The target is peptide methionine sulfoxide reductase MsrA from Entomoplasmatales.

Target sequence: MKEIILAAGCFWGTQAYFDRTTGIVKTEVGYANGNKDSITYQEVCKGNTNFVEVCKVIFDESKITFEKLLEDFFSIINPTLLNRQGNDIGTQYRTGIYYNGDDKSFFEEKVISKISQLEEKLSKKVYTEFLPLQKYVKAEEYHQKYLDKNPNGYCHIDITKAK

Starting binder sequence: SRLERELRRYERLYEIAFDAEDFYSIRINRIEAMQERGEASAEILRRYEFYKKRFFGLIGIRYEAKKEINRLREEIEALQ

Here is the predicted structure of the unmutated complex.
Amino acid sequence: MKEIILAAGCFWGTQAYFDRTTGIVKTEVGYANGNKDSITYQEVCKGNTNFVEVCKVIFDESKITFEKLLEDFFSIINPTLLNRQGNDIGTQYRTGIYYNGDDKSFFEEKVISKISQLEEKLSKKVYTEFLPLQKYVKAEEYHQKYLDKNPNGYCHIDITKAK
Amino acid sequence: SRLERELRRYERLYEIAFDAEDFYSIRINRIEAMQERGEASAEILRRYEFYKKRFFGLIGIRYEAKKEINRLREEIEALQ
Repeated sequence: MKEIILAAGCFWGTQAYFDRTTGIVKTEVGYANGNKDSITYQEVCKGNTNFVEVCKVIFDESKITFEKLLEDFFSIINPTLLNRQGNDIGTQYRTGIYYNGDDKSFFEEKVISKISQLEEKLSKKVYTEFLPLQKYVKAEEYHQKYLDKNPNGYCHIDITKAK
Repeated sequence: SRLERELRRYERLYEIAFDAEDFYSIRINRIEAMQERGEASAEILRRYEFYKKRFFGLIGIRYEAKKEINRLREEIEALQ
């Protein structure tokens, strides 16, 4: 089992997508790498805390490779946008891949290689971050599995494409 | 201009919805804390569902306002 923290814009859709992905064992949504020990959704929405909306993903390496997980992640974002995904504008909607310090060597080469491939293919800078996870706050329970609880809720990620 | 007046209307709607969300979020968070302690009665859980419905409805309104704000700001910028 490995854990990676993914920022793909709105975390409602990010969680719904990865909950439907084969090999994903557990997901949780939260806020990462901001400047406080405790934070609420309303405070994050103000856009001045540096927290990013994230989905913590635990995956079974025997059922999904990290390379496949990276392909899935990049398939649901536009990695050439700075601080924006779709109509969600703000630093809380930036894209990123965050690792626990003990796992850096497992992820680093794969992520750097994928970003290099994308920059060459797109002829554009990729703004997706690759950084250590420094701070994580679990989001409020009513945000957990939001689209399962609210199937008609808004999401600009097409969760039906998850495999 | 007309675009600027329309933008201000959506900015106000966003702000109103955001403030109203705060009322419900406090009550939802309080009930979630009660659930973690095993203290939530059936009546409290019915209130929880009601507050969540109102809260998510307001989020939907605020999100639609944000879409229009973004669109209008881009249109106004393109005219400058």

All structures and effects on binding described here are computational predictions, and none has been measured.

The first mutant carries Arg62Trp, in the binder's second helix, where the arginine donates a hydrogen bond to the target's Tyr41. On a first reading of the prediction, the mutation seems to hurt binding. The mutant cannot be placed reliably on the target, so its contacts are unknown. The site may suit a long, flexible, charged side chain better than a rigid ring, and the starting design remains the parent.

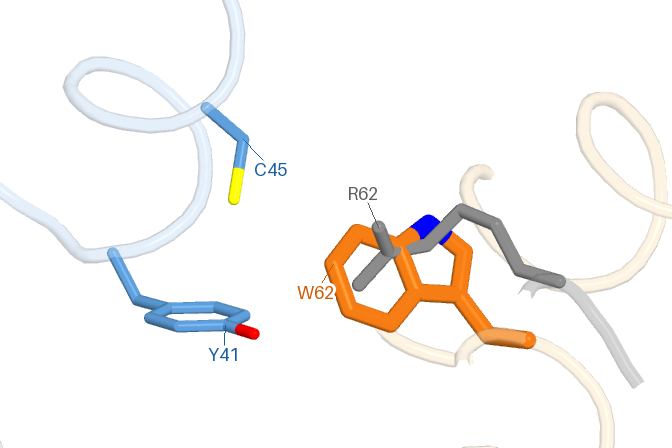
Arg62Trp beside the target's Tyr41 and Cys45, with the old side chain in gray, the new one in orange and the target's residues in blue. Dashes in these pictures mark polar contacts in a single prediction; only those that persist from model to model count as bonds in the text.

Asp22Ser alters a residue of the binder's first helix that only grazes the target's Gln42. In comparison to the parent, the binder carrying it shows essentially no change in predicted affinity. The serine hydroxyl forms a hydrogen bond to Gln42, but such a bond may gain little over one made to water. The mutation is not retained.

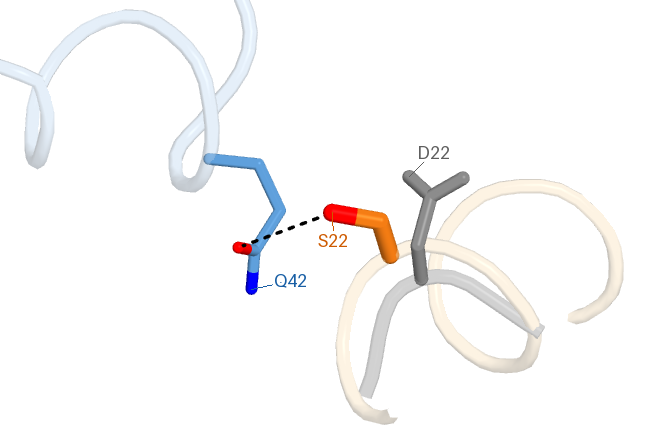
Asp22Ser and the target's Gln42.

Tyr14Met, also in the first helix, replaces a tyrosine that has no consistent contact with the target. The mutant is predicted to keep roughly the affinity of the parent. That would fit a position outside the interface, although the modelled placement is uncertain and the result deserves caution. Tyr14 stays.

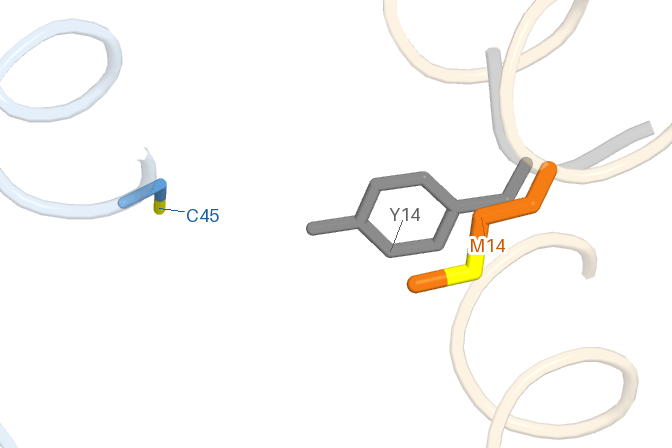
Tyr14Met with the target's Cys45.

Glu21Asp removes one methylene group from a first-helix side chain that lightly brushes the target's Gln42. The computed effect is that binding gets weaker. No dependable complex emerges, and so slight an original contact does little to explain the loss. Since the charge is unchanged, the reach of the side chain may matter. The parent is kept.

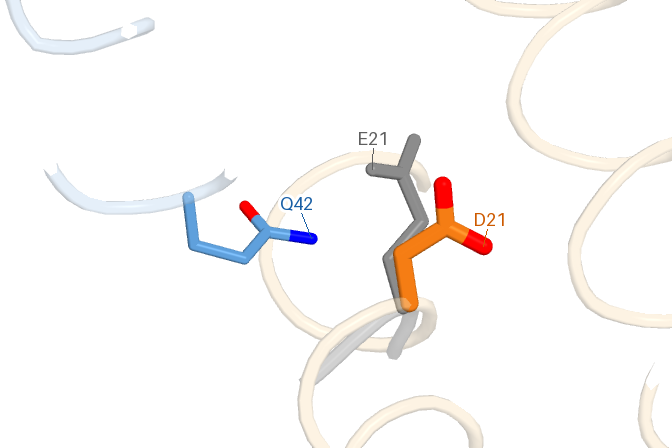
Glu21Asp near the target's Gln42.

The next mutant combines Phe18Asn and Glu21His in the first helix. Phe18 rests against the target's Gln42, Cys45 and Lys46 and makes a backbone hydrogen bond to Gln42, while Glu21 lies at the edge of that same glutamine. Together the mutations are expected to lower affinity. The binding geometry is left unresolved. Loss of the phenyl ring's nonpolar surface is a plausible cause, but the two changes cannot be separated, and neither is kept.

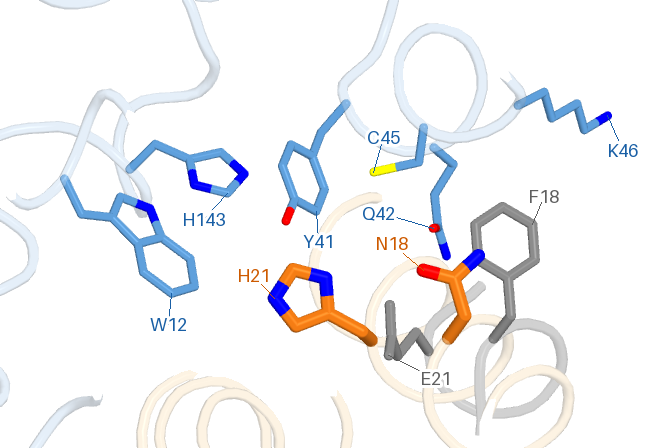
Phe18Asn and Glu21His laid onto the parent's pose, with the target's Trp12, Tyr41, Gln42, Cys45, Lys46 and His143.

Ile28Leu and Phe55Tyr change one residue in each helix, both of which lie against the target's Tyr142. Their predicted effect on binding is strongly positive. Leu28 preserves the contact with Tyr142, while Tyr55 stacks its side chain against Tyr142 and His143 and forms hydrogen bonds to Gln42 and His143. Elsewhere in the binder, Ser25 meets Gln42, Asn29 makes a hydrogen bond to Tyr142, and Glu32 settles against that tyrosine. Phe56 loses contact with the target's Asn150, and Arg62 gives up its bond to Tyr41.

The new hydroxyl offers an attractive explanation, since it links two target segments that are distant in sequence without sacrificing the aromatic ring. Neither mutation is examined alone, however, so the credit belongs to the pair. This double mutant becomes the parent.

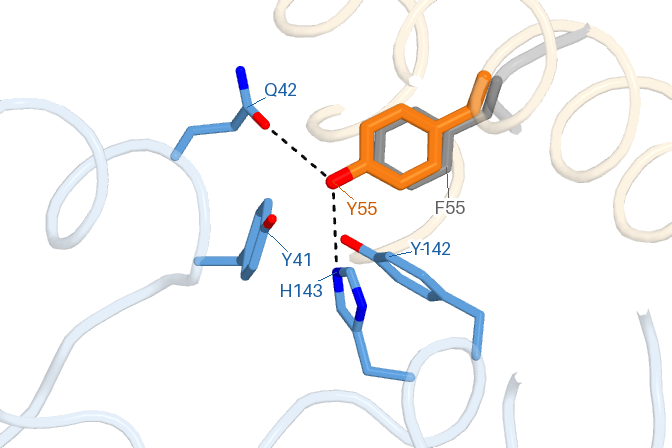
Phe55Tyr among the target's Tyr41, Gln42, Tyr142 and His143.

Phe18Asn is next paired with Phe56Ser. In the parent, Phe18 covers the target's Gln42, Cys45 and Lys46, and Phe56, in the second helix, nestles among Trp12, Tyr142, His143 and Tyr146. At first sight of the prediction, the pair seems to hurt binding badly. No trustworthy arrangement of the complex is found. Replacing two large rings with small polar groups probably strips away much of the buried nonpolar surface, although the share of each is unknown. Both phenylalanines stay.

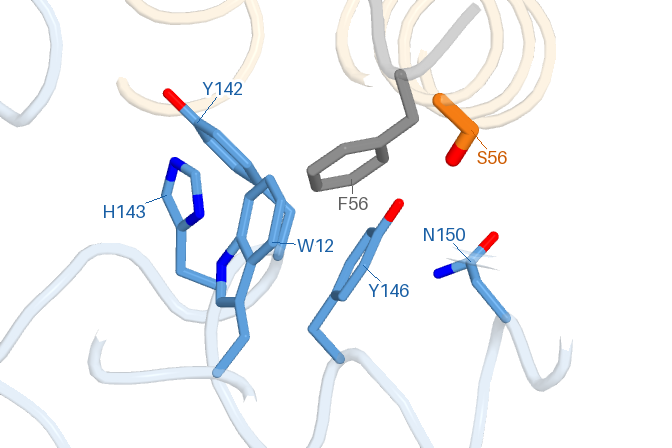
Phe56Ser laid onto the parent's pose, with the target's Trp12, Tyr142, His143, Tyr146 and Asn150.

Asp22Glu lengthens the acidic side chain that skims the target's Gln42. Relative to the parent, the mutant shows about the same computed affinity. The glutamate's contact with Gln42 is just as marginal, suggesting that extra reach has little to offer here. The parent is unchanged.

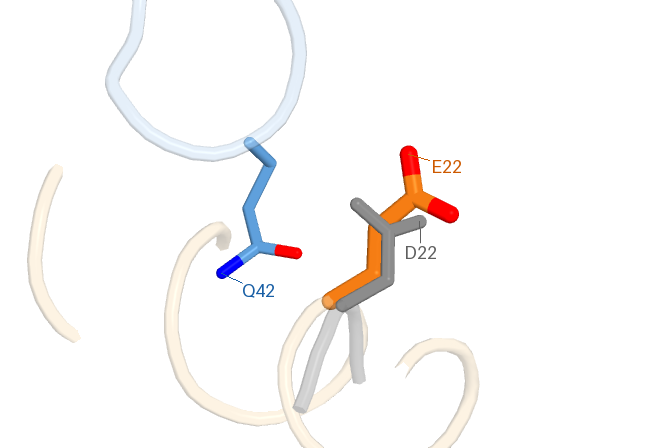
Asp22Glu alongside the target's Gln42.

Ile59Phe puts an aromatic ring in the second helix, where the isoleucine leans on the target's Trp12. The mutant is predicted to gain affinity. Phe59 reaches both Trp12 and Tyr41, and the binder's Glu21 and Asp22 now press against Gln42. The larger, flatter side chain probably fills space between the two target aromatics that isoleucine leaves open. The mutation is carried forward into a new parent.

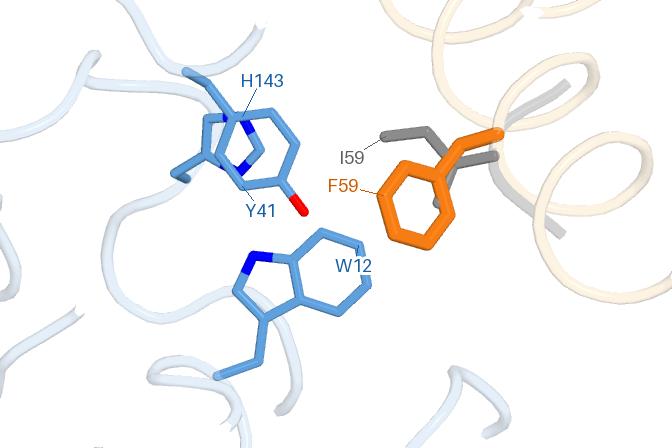
Ile59Phe with the target's Trp12, Tyr41 and His143.

Glu21Arg reverses the charge of a residue that now both lies against the target's Gln42 and forms a hydrogen bond with it. The likely effect, as modelled, is that binding gets weaker. Arg21 keeps both interactions, but the surrounding contacts shift. The binder's Phe18 backbone and Asp22 gain hydrogen bonds to Gln42, and Tyr48 moves against Tyr142, while Asp22 and Ser25 lose their packing on Gln42 and Tyr55 loses its bond to it. The bulkier, positive side chain may unsettle the arrangement around this glutamine. Glu21 is retained.

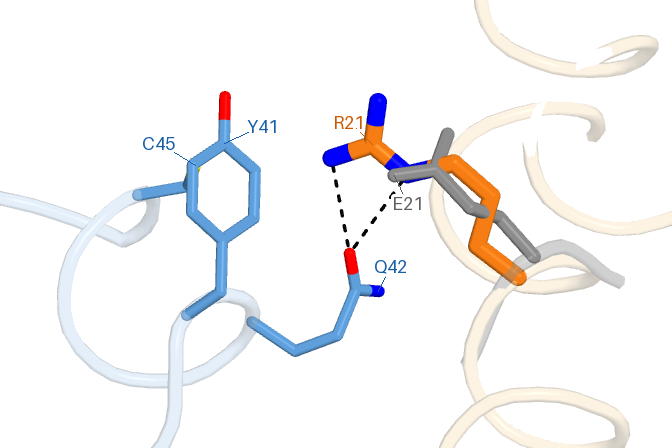
Glu21Arg with the target's Tyr41, Gln42 and Cys45.

Glu21Asp is then introduced into the current parent, shortening the side chain that bonds to and packs against the target's Gln42. It is expected to lower affinity sharply. Asp21 scarcely reaches Gln42, and the binder's Asp22 also draws away from it, although Asn70 picks up a contact with the target's Ile89. Taken with the arginine result, this suggests that the position needs the length of glutamate and perhaps its charge as well. The mutation is discarded.

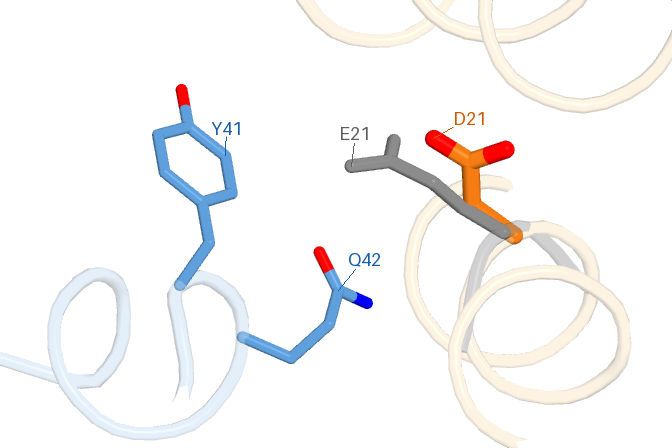
Glu21Asp beside the target's Tyr41 and Gln42.

Asn70Val lies late in the second helix, where the asparagine makes a hydrogen bond to the backbone of the target's Asn87. Its computed effect on binding is neutral. Valine cannot make that bond and instead rests on the target's Ile89, so a nonpolar contact appears to offset the lost polar one. Asn70 remains in the parent.

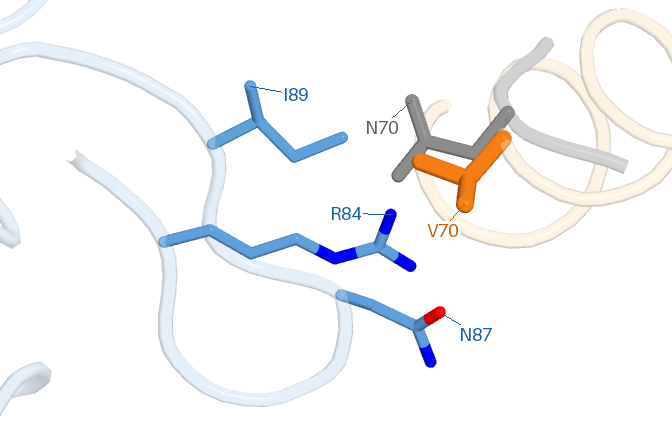
Asn70Val with the target's Arg84, Asn87 and Ile89.

Arg62Asn shortens and neutralizes a side chain that by now only brushes the target's Tyr41 and Cys45. A first look at the prediction suggests that it hurts binding. Asn62 has no stable contact with the target, and the binder's Glu21 no longer packs against Gln42. The arginine may contribute through its charge or by supporting its neighbors, since its direct contacts are too slight to explain the result. The parent is kept.

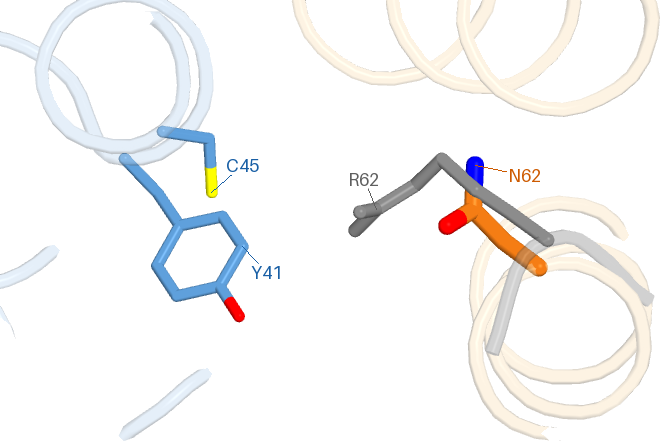
Arg62Asn near the target's Tyr41 and Cys45.

Arg62Tyr places a phenol ring at the same position, on the fringe of the target's Tyr41 and Cys45. In comparison to the parent, the binder carrying it shows a large predicted loss of affinity. Its position on the target cannot be assigned with confidence. Tryptophan, asparagine and tyrosine all lack the charge and flexible reach of arginine, which may be their shared shortcoming. Arg62 stays.

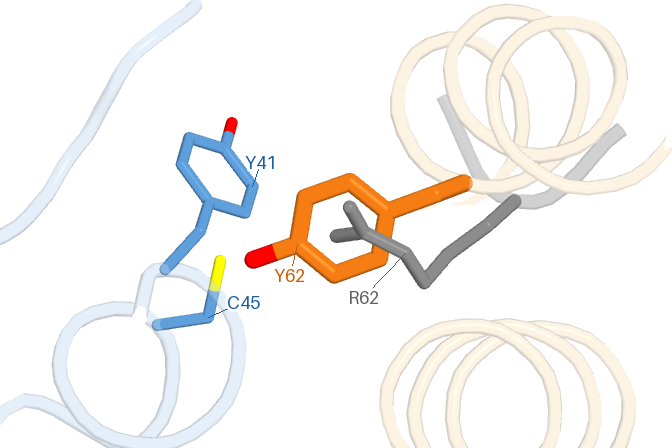
Arg62Tyr laid onto the parent's pose, with the target's Tyr41 and Cys45.

Asn29His replaces the first-helix amide that forms a hydrogen bond with the target's Tyr142. The mutant is predicted to lose a great deal of affinity. His29 makes no lasting contact with the target, and the binder's Ser25 comes away from Gln42. Histidine can form hydrogen bonds too, but its bulkier ring probably cannot present a polar atom where the amide does. The mutation is not kept.

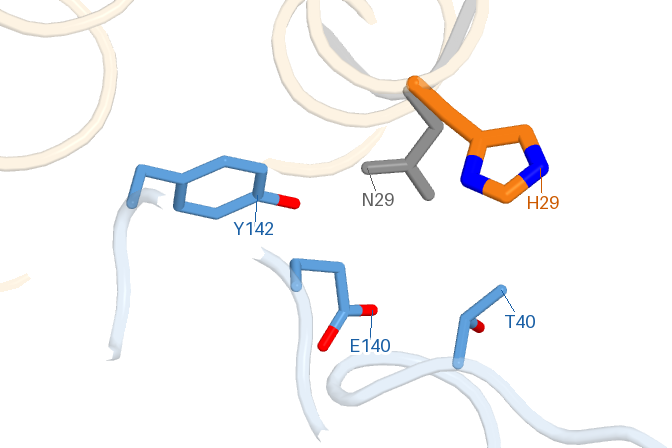
Asn29His with the target's Thr40, Glu140 and Tyr142.

Tyr48Glu changes a second-helix residue that makes only glancing contact with the target's Glu141 and Tyr142. The expected effect is that binding gets much weaker. Glu48 does not engage the target, the binder's Glu32 loses both its packing on Tyr142 and its bond to that residue's backbone, and Glu21 stops packing against Gln42. The tyrosine may brace this edge of the interface, and a new carboxylate near Glu32 and the target's Glu141 could add repulsion. Tyr48 is retained.

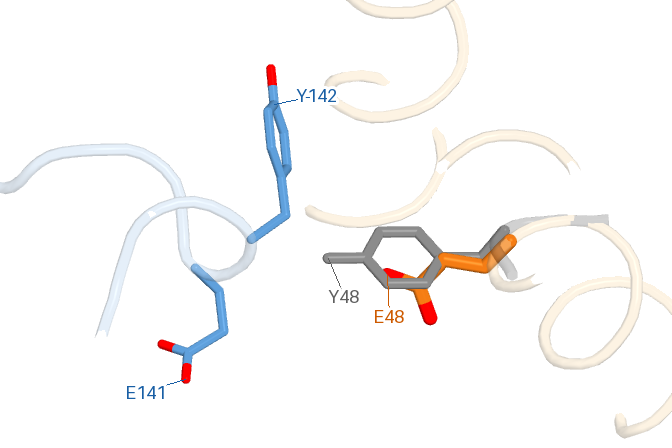
Tyr48Glu beside the target's Glu141 and Tyr142.

Asp22Ser is revisited in the current parent, where the aspartate sits against the target's Gln42. The mutation is expected to leave affinity essentially intact. Serine again forms a hydrogen bond to Gln42, this time in place of a packing contact, and the exchange appears to be an even one. The parent keeps Asp22.

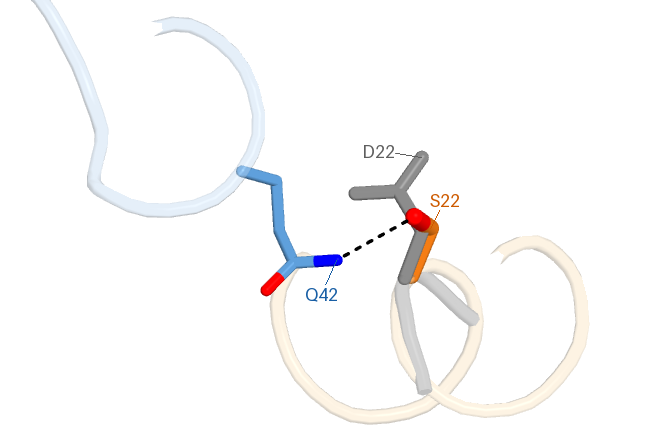
Asp22Ser next to the target's Gln42.

Phe59Trp enlarges the ring that lies against the target's Trp12 and Tyr41. Its predicted effect on binding is positive. Trp59 keeps both contacts, extends to the target's Tyr154 and adds a hydrogen bond to Tyr41, while the binder's Phe18 loses contact with Cys45. The progression from isoleucine through phenylalanine to tryptophan suggests a roomy aromatic site, in which the indole supplies both more surface and a hydrogen bond donor. The mutation is kept.

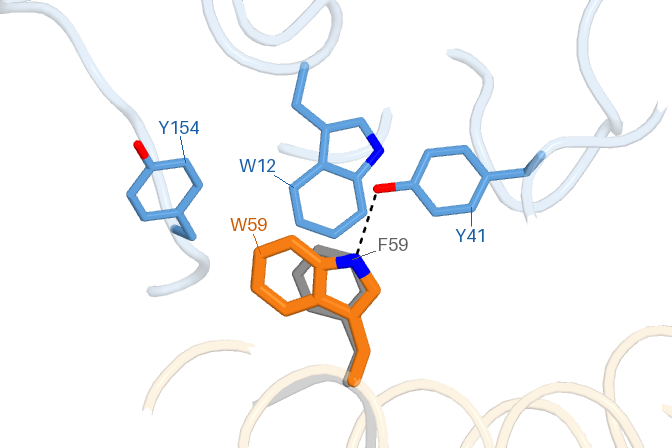
Phe59Trp among the target's Trp12, Tyr41 and Tyr154.

This mutant is the best design overall. It differs from the start by Ile28Leu, Phe55Tyr and Ile59Trp, is predicted to bind far more strongly, and has a confidently modelled interface.

Final binder sequence: SRLERELRRYERLYEIAFDAEDFYSIRLNRIEAMQERGEASAEILRRYEFYKKRYFGLWGIRYEAKKEINRLREEIEALQ

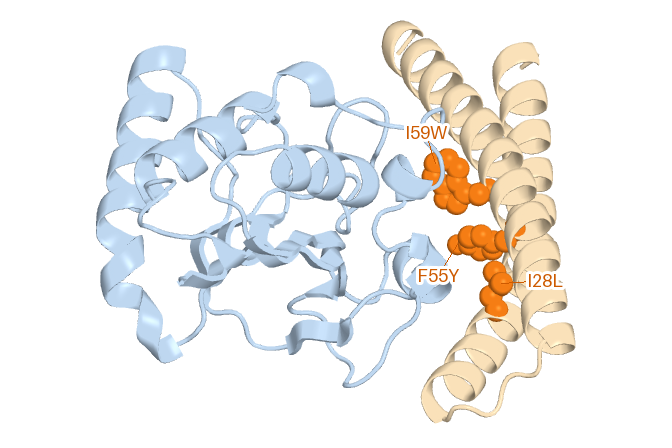
The whole final complex, with the target in pale blue, the binder in pale orange and the side chains that differ from the start as orange spheres.

The predictions favor a binder that meets this target's aromatic surface with large rings on the second helix. Position 59 does best with tryptophan, spanning the target's Trp12, Tyr41 and Tyr154, and Phe56 sits among Trp12, Tyr142, His143 and Tyr146. Tyr55, favored together with Leu28, bridges the target's Gln42 and His143. On the first helix, Phe18 covers Gln42 and Lys46, while the polar contacts call for a precise fit: glutamate at 21 for Gln42, and asparagine at 29 for Tyr142, beside the backbone hydrogen bonds made by Glu32. Farther along the interface, the binder's Tyr63 meets Tyr154 and its Glu74 forms a salt bridge with Arg84, though neither is tested by mutation.

The predictions tolerate aspartate, glutamate or serine at binder position 22, asparagine or valine at 70 and, less certainly, methionine at 14. They disfavor shortening Glu21 or reversing its charge, placing histidine at 29, and exchanging Phe18 and Phe56 together for small polar residues. They also favor keeping Tyr48 over glutamate and Arg62 over an aromatic or a short amide, even though both residues make only slight direct contact with the target.